# Mutating a Minibinder Against an Anti-Sigma Factor Antagonist

Target, an anti-sigma factor antagonist from Amycolatopsis (possibly one domain of it): MATAETGFSLTVSDGARVVVTGELDLVTSPKLQEALAELVEAGTPAIEADLTGVTFFDSSALNVLLQTQKLVGEREVTLTISPSRQVRRVIDLTGVAEQFTLA

Starting design, a minibinder of 83 residues: SKEEEILRLYREAKREDPDFGVIMSFAIVSFKKSADQEGAKRVIKLLKKASPEHFEEYAERLREMFRIFGFEISFEEFLKLLN

Predicted complex (target, then binder):
């Protein structure tokens, strides 16, 4: 899963933590969606999305996080997001920061 | 195809002007469901908030992209959507 797309990497550790580096965009966001959805479906009680290494973050990636937040709210699962500066900037721009638990 | 052309333009925007790339992504996501005035209204309002200093330049670039989705709007009509 390493660098198939220019610097993009997504890893899942301990069945609960998703670590992303590089760009989350229209091409790569589906991989994040799949990883997070699998953790939710598995009943993982506390999911961590470590996005501190994310260098580009756009609307498609934000939609993945919003969809995941909706799923976790339906299942007594928690999602904690560790944003990079770029991730936080986009979240703040859209006014949805209070929908997330940001670490 | 339209999708291939949009993706090329998006990659180009990301490389050259990441701030516009982010704004463009909101337009792309909104217009994938339907290319209409409601989507254009959401995007121009976001643009005004996000990049007021580049507003006119970015608005014109968005209009060009809208044409790829089959949505034609004059610059003046686009600005009126802020109301």
């Amino acid at each position: 899963m390493a660098t198939a797309e220019t610097g993009f990497s997504l890893t899942v550790s301990d069945g609960a933590r998703v670590v992303v580096t590089g760009e989350l965009d229209l091409v790569t966001s589906p991989k994040l969606q799949e990883a997070l959805a699998e953790l939710v479906e598995a009943g993982t009680p506390a999911i961590e999305a470590d996005l501190t290494g994310v260098t580009f973050f756009d609307s498609s990636a934000l939609n993945v996080l919003l969809q995941t937040q909706k799923l976790v709210g339906e299942r007594e699962v928690t999602l904690t997001i560790s944003p990079s500066r770029q991730v936080r900037r986009v979240i703040d721009l859209t006014g949805v920061a209070e929908q997330f638990t940001l670490a | 195809s339209k999708e291939e052309e949009i993706l090329r333009l998006y990659r180009e925007a990301k490389r050259e002007d990441p701030d516009f790339g982010v704004i463009m992504s909101f337009a792309i996501v909104s217009f994938k469901k339907s290319a209409d005035q409601e989507g254009a209204k959401r995007v121009i309002k976001l643009l005004k908030k996000a990049s007021p200093e580049h507003f006119e330049e970015y608005a014109e670039r968005l209009r060009e992209m809208f044409r790829i989705f089959g949505f034609e709007i004059s610059f003046e009509e686009f600005l009126k959507l802020l109301n």

Proteins of the target's family bind anti-sigma factors and so help control which genes are transcribed. The binding site combines loop residues (Glu23, Asp25, Leu26, Val27, Phe56, Phe57, Asp58) with helix residues (Ser59, Ser60, Asn63, Val90, Asp92, Leu93, Thr94). It therefore offers acidic, greasy and small polar surfaces side by side.

The starting binder meets it with three helices. Tyr10 and Lys14 on helix 1 face the acidic loop, Pro18, Val22, Ser25 and Phe26 on helix 2 run along Phe56 to Ser59, and Leu46, Lys49 and Ala50 on helix 3 cover Leu93. Every structure here is a model, and every statement about binding rests on computed interface scores, not on experiments.

Each mutant below is compared with the best design so far.

## 1. K49H

Does K49H sacrifice predicted binding strength?

Result: No, predicted strength is preserved, but with no gain the mutation is not kept. Lys49, on helix 3, hydrogen-bonds to the backbone of the target's Leu93 and rests against its side chain. His49 only grazes Leu93. This edge of the interface seems to tolerate a weaker contact, perhaps because Leu46 and Ala50 also cover Leu93.

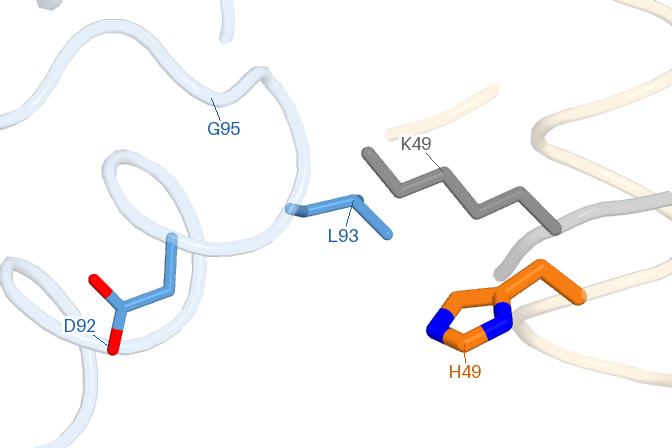
Close-up of K49H, with the old side chain in gray, the new one in orange and the target's Asp92, Leu93 and Gly95 in blue. These views use one predicted model apiece and draw its polar contacts as dashes; the text goes by what most predictions agree on, which may be fewer bonds.

## 2. S25N

Does S25N make this binder a better predicted binder?

Result: No, a far worse one, so Ser25 stays. On helix 2, Ser25 sits against the target's Asp58 and hydrogen-bonds to the backbone of Ser59. With Asn25 the model no longer places the binder reliably. Asn is also polar, so its larger size is the likelier problem.

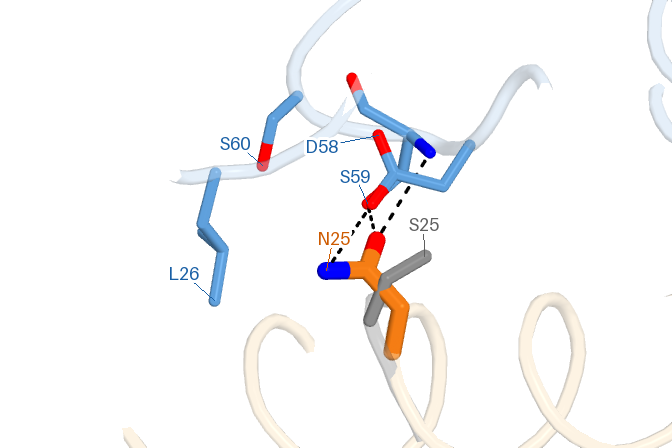
Close-up of S25N, with the target's Leu26, Asp58, Ser59 and Ser60.

## 3. S25K

Which direction does predicted binding move with S25K?

Result: Sharply downward, and the mutation is dropped. The same Ser25 contacts with the target's Asp58 and Ser59 are at stake, and again no trustworthy placement emerges. Lys could in principle attract Asp58, yet that doesn't rescue the mutant. A long side chain probably has too little room here.

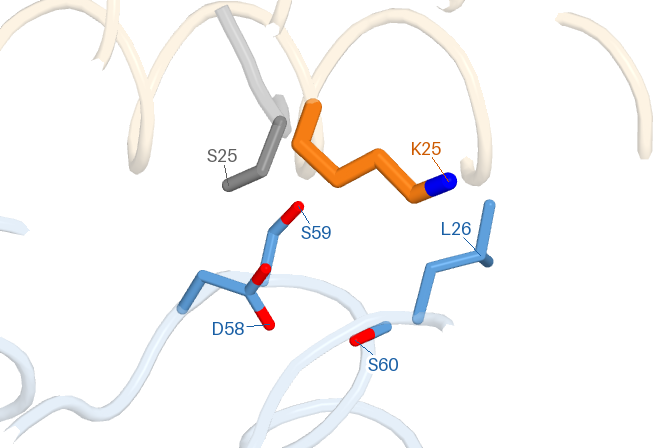
Close-up of S25K, with the target's Leu26, Asp58, Ser59 and Ser60.

## 4. D19K, Q37K and K41R

Is predicted binding impaired by D19K, Q37K and K41R together?

Result: Not at all; it is enhanced, and all three mutations carry forward. Asp19 gives up a salt bridge with the target's Arg89, and Lys19 finds no steady partner. Positions 37 and 41, on helix 3, touch nothing before or after. Elsewhere, Tyr10 gains a hydrogen bond to the backbone of the target's Leu26 and Val22 reaches Asp58, while Phe26 loses Leu62 and Val90. These contacts don't clearly explain the gain, and no single mutation can be credited.

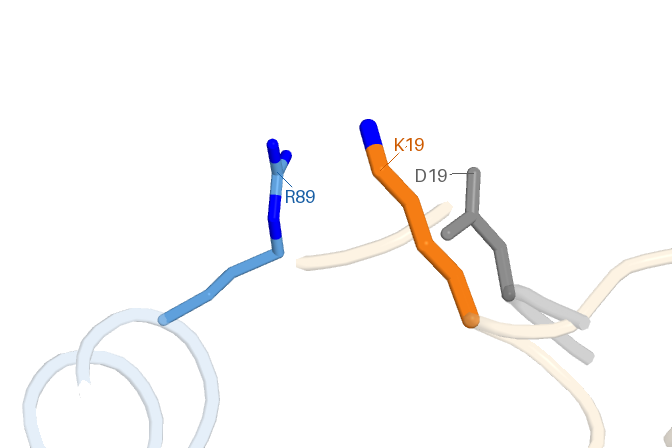
Close-up of D19K, with the target's Arg89.

## 5. F26H, I28L and K33N

Do F26H, I28L and K33N together sacrifice predicted binding strength?

Result: Yes, strength is sacrificed, and none of the three is kept. All lie on helix 2. Phe26 covers the target's Ser59 and Thr94; His26 keeps Ser59, adding a hydrogen bond, but loses Thr94. Ile28 rests on the target's Leu26, which Leu28 hardly reaches. Lys33 has a faint contact with Asn63, and Asn33 has none. Less greasy contact may contribute, though this mutant can't separate the three.

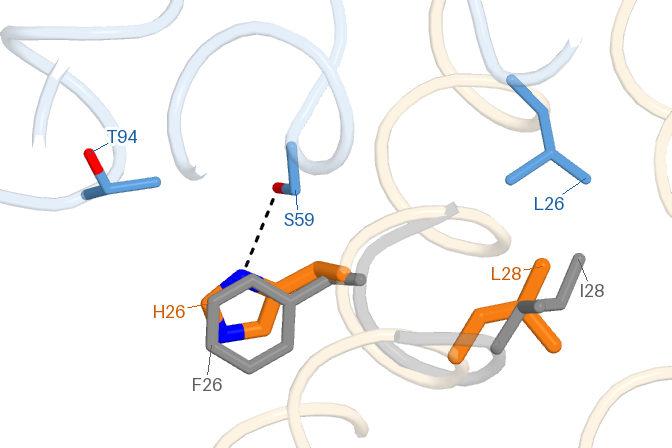
Close-up of F26H and I28L, with the target's Leu26, Ser59 and Thr94.

## 6. K14G

Does K14G make this binder a better predicted binder?

Result: No, a far worse one, and Lys14 remains. From helix 1, Lys14 forms salt bridges with the target's Glu23 and Asp25 and lies against Phe56. Gly has no side chain to do either, and the predicted complex loses its definition. The missing positive charge is a likely cause.

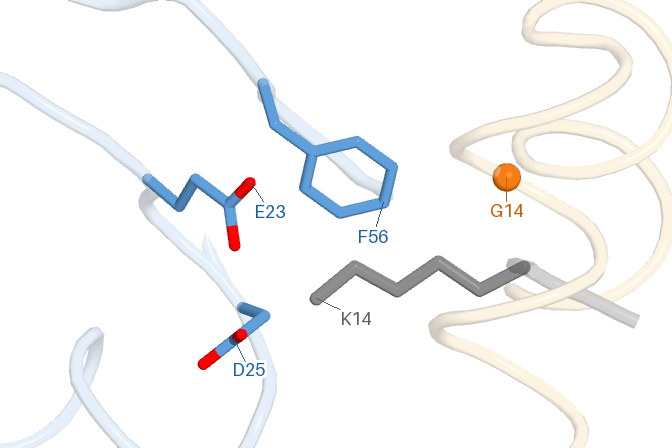
Close-up of K14G, with the target's Glu23, Asp25 and Phe56.

## 7. F55L

Which direction does predicted binding move with F55L?

Result: Upward, and the mutation joins the best design so far. Position 55 is on helix 4, where neither Phe nor Leu has a steady contact with the target. The contacts therefore don't explain the improvement. An indirect effect through the binder's own packing is possible, but unproven.

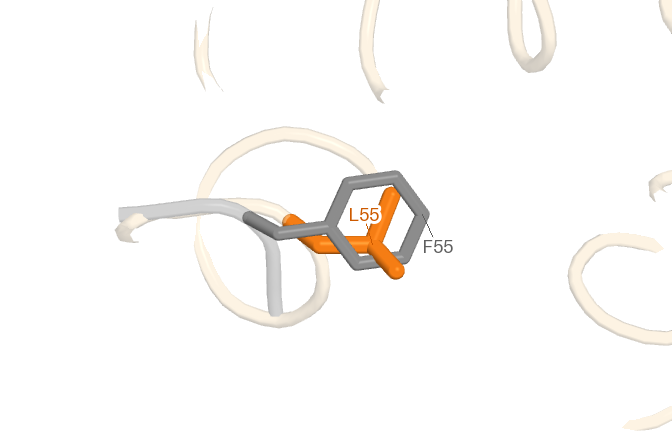
Close-up of F55L, where no target residue is close enough to be drawn.

## 8. K14Y

Is predicted binding impaired by K14Y?

Result: Yes, severely, and the mutation is rejected. Tyr is large and aromatic, so it might have suited the target's Phe56, but it can't replace the salt bridges to Glu23 and Asp25. The model finds no dependable arrangement, which again suggests that the positive charge matters.

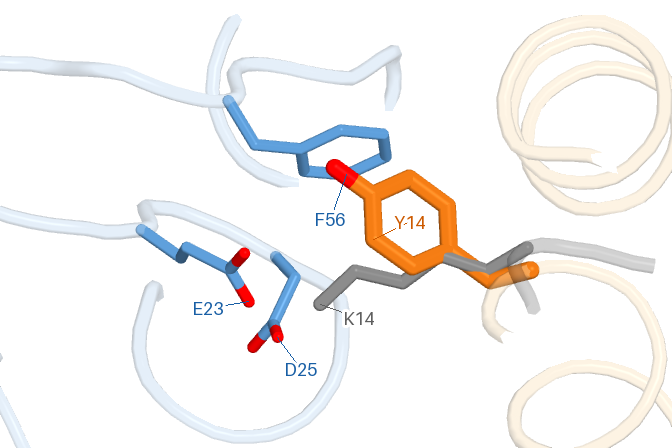
Close-up of K14Y, with the mutant laid onto the earlier design's pose and the target's Glu23, Asp25 and Phe56.

## 9. K14V

Does K14V sacrifice predicted binding strength?

Result: Yes, a large share of it, so Lys14 is retained. Val is greasy and compact, but it carries no charge to pair with the target's Glu23 and Asp25. As with Gly and Tyr, the predicted placement falls apart, in keeping with a need for positive charge.

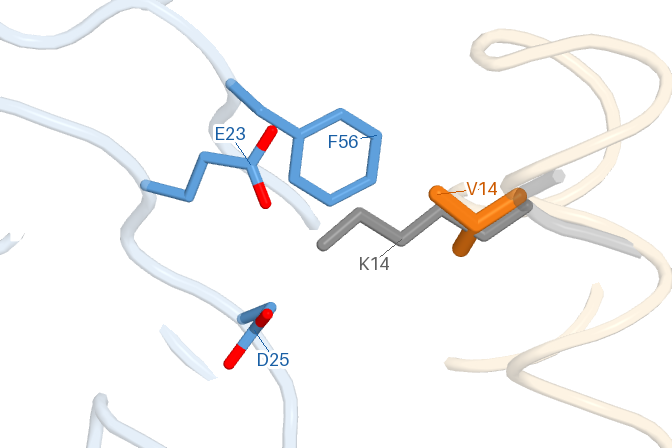
Close-up of K14V, with the mutant laid onto the earlier design's pose and the target's Glu23, Asp25 and Phe56.

## 10. Y10Q, P18E and F26T

Do Y10Q, P18E and F26T together make this binder a better predicted binder?

Result: No, a far worse one, and all three are discarded. Tyr10 covers the target's Asp25, Leu26 and Asp58 and hydrogen-bonds to Asp58 and the backbone of Leu26. Pro18 rests on Phe56, and Phe26 on Ser59. The mutant has no reliable pose. Each mutation swaps a greasy or aromatic side chain for a more polar one, a plausible shared weakness, but their separate effects are unknown.

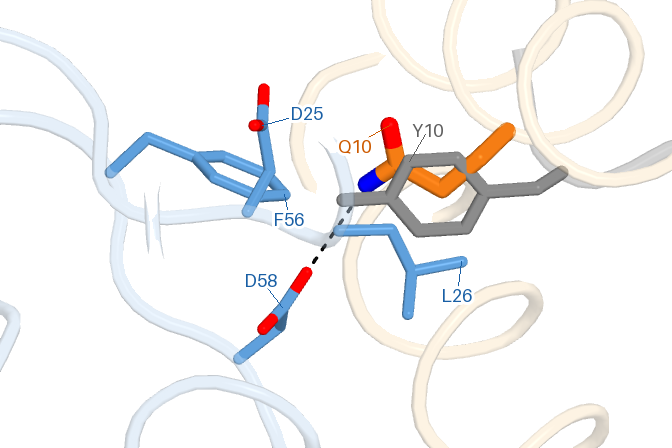
Close-up of Y10Q, with the target's Asp25, Leu26, Phe56 and Asp58.

## 11. L7V, K19R and A50H

Which direction does predicted binding move with L7V, K19R and A50H together?

Result: Steeply downward, and the best design so far is unchanged. Leu7, on helix 1, touches the target's Leu26; Ala50, on helix 3, touches Leu93; Lys19 has no steady contact. No convincing pose survives. Bulky His in place of small Ala50 may crowd Leu93, but the mutant doesn't isolate it.

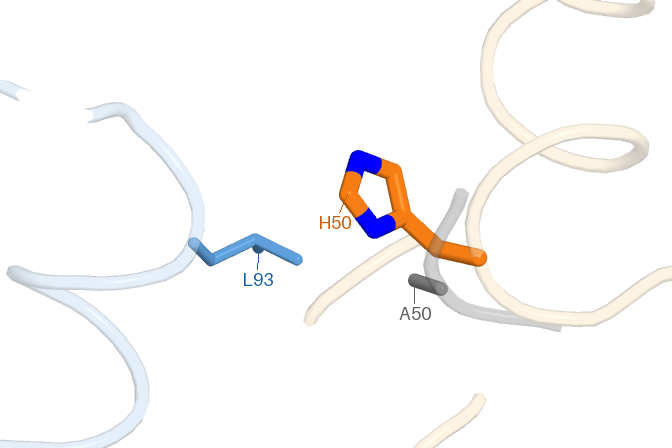
Close-up of A50H, with the target's Leu93.

## 12. K19P

Is predicted binding impaired by K19P?

Result: Yes, badly, and Lys19 stays. Since Lys19 has no steady contact with the target, a lost interaction doesn't explain the drop. Pro is rigid and often disturbs helices, so it may distort helix 2, which carries much of the interface.

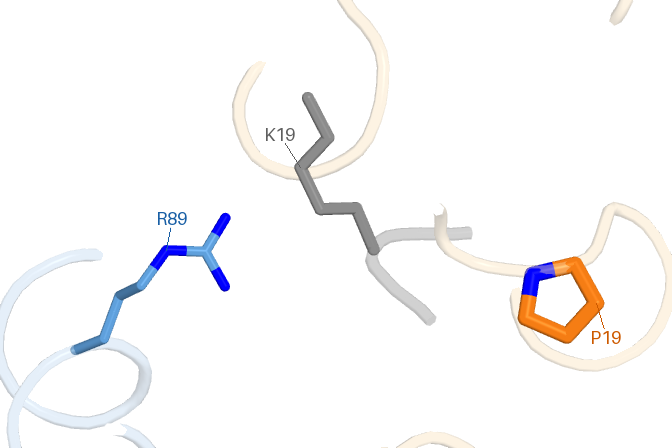
Close-up of K19P, with the mutant laid onto the earlier design's pose and the target's Arg89.

## 13. I28L

Does I28L sacrifice predicted binding strength?

Result: Yes, a great deal, and Ile28 is kept. Its light touch on the target's Leu26 disappears. Tyr10 also loses its hydrogen bond to the backbone of Leu26 and its packing against Asp58, and Val29 loses Ser60. Phe26 gains Leu62 and Thr94, without making up the difference. Ile and Leu are equally greasy and similar in size, so side-chain shape probably matters here.

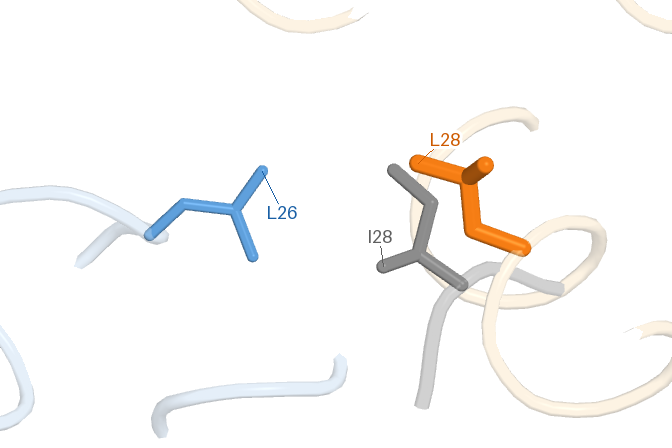
Close-up of I28L, with the target's Leu26.

## 14. K33N

Does K33N make this binder a better predicted binder?

Result: No, a worse one, so Lys33 remains. Its faint contact with the target's Asn63 vanishes, and Val29 loses Asn63 too. Tyr10 again gives up the Leu26 backbone and its packing on Asp58, while Phe26 gains Val90 and Thr94. Asn is shorter and uncharged, which may matter, but so slight a contact hardly explains the result by itself.

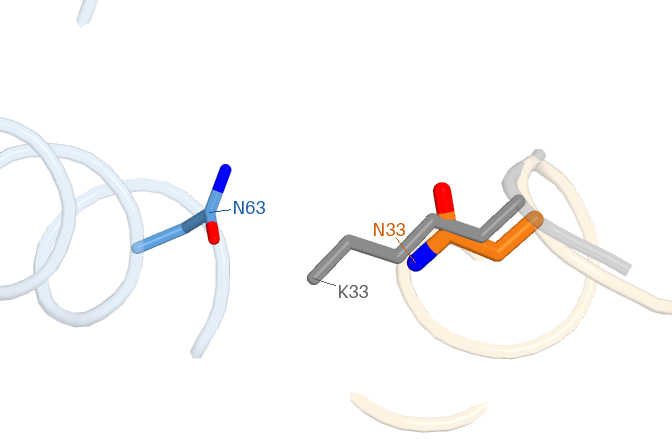
Close-up of K33N, with the target's Asn63.

## 15. F26L

Which direction does predicted binding move with F26L?

Result: Upward, and Leu26 enters the best design so far. The binder's Leu26 still covers the target's Ser59. Nearby, the backbone of Val22 and the side chain of Ser25 each gain a hydrogen bond to Ser59, while Tyr10 loses its packing on Asp58. A smaller side chain that is still greasy may let helix 2 fit Ser59 better.

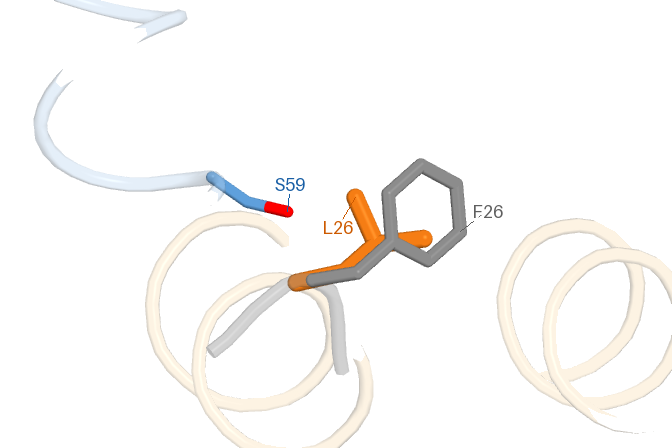
Close-up of F26L, with the target's Ser59.

## 16. K14F, L26N and K49Y

Is predicted binding impaired by K14F, L26N and K49Y together?

Result: Yes, heavily, and all three are turned down. At stake are Lys14's salt bridges to the target's Glu23 and Asp25, Leu26's cover over Ser59, and Lys49's contacts with Leu93. No steady pose remains. Losing the charge at position 14 is a likely contributor, given the earlier single mutations there, but the shares of the other two are unknown.

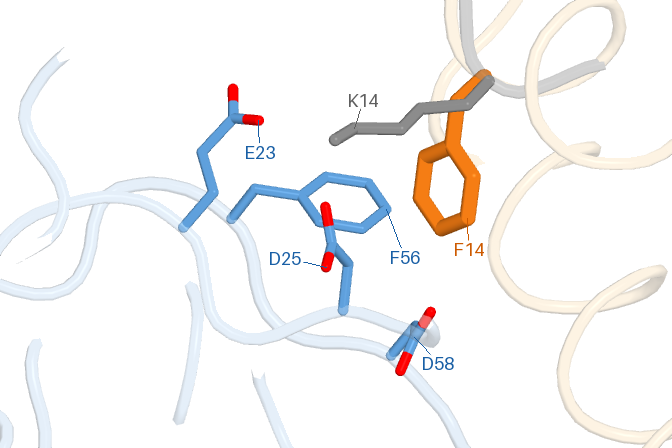
Close-up of K14F, with the mutant laid onto the earlier design's pose and the target's Glu23, Asp25, Phe56 and Asp58.

## 17. S25Q, I28Y and K33L

Do S25Q, I28Y and K33L together sacrifice predicted binding strength?

Result: Yes, very much so, and none is adopted. The binder shifts to a different pose. Gln25 merely brushes the target's Ser59, Tyr28 loses Leu26, and Leu33 lands on Gln99. Larger side chains at 25 and 28 may not fit the original arrangement, though the mutations can't be judged separately.

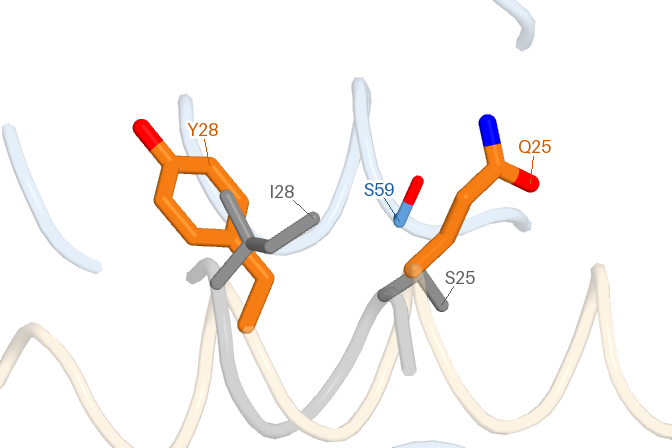
Close-up of S25Q and I28Y, with the old binder laid onto the new pose and the target's Ser59.

## The final design

The overall best is the F26L mutant, which also carries D19K, Q37K, K41R and F55L. It is predicted to bind far better than the starting design, through a confidently modelled interface.

Final design: SKEEEILRLYREAKREDPKFGVIMSLAIVSFKKSADKEGARRVIKLLKKASPEHLEEYAERLREMFRIFGFEISFEEFLKLLN

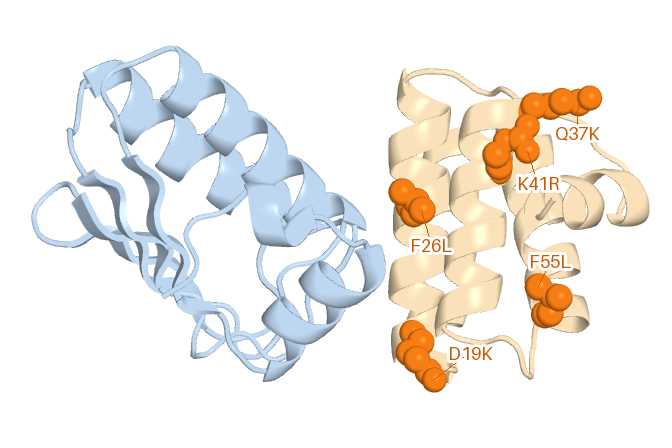
The whole final complex, with the target in pale blue, the binder in pale orange and the side chains that differ from the start as orange spheres.

## What this target wants from a binder

The predictions favor a positive charge at position 14, facing the target's Glu23 and Asp25: Gly, Tyr and Val all fail there alone, and Phe fails in company. They favor a small Ser at position 25, beside Asp58 and Ser59, where Asn and Lys each fail and Gln fails within a group.

At position 26, a compact greasy Leu is favored over Phe; polar replacements appear only in losing groups, so the case against them is weaker. Ile suits position 28 better than Leu, and Lys suits position 33 better than Asn, though the reason is less clear.

Tyr10 and Pro18, against the loops, and Ala50, against Leu93, look worth keeping, but were changed only in groups. Position 49 is more forgiving, since His scores about as well as Lys.

Avoid Pro at position 19, and avoid judging a mutation by its direct contacts alone: F55L helps without touching the target.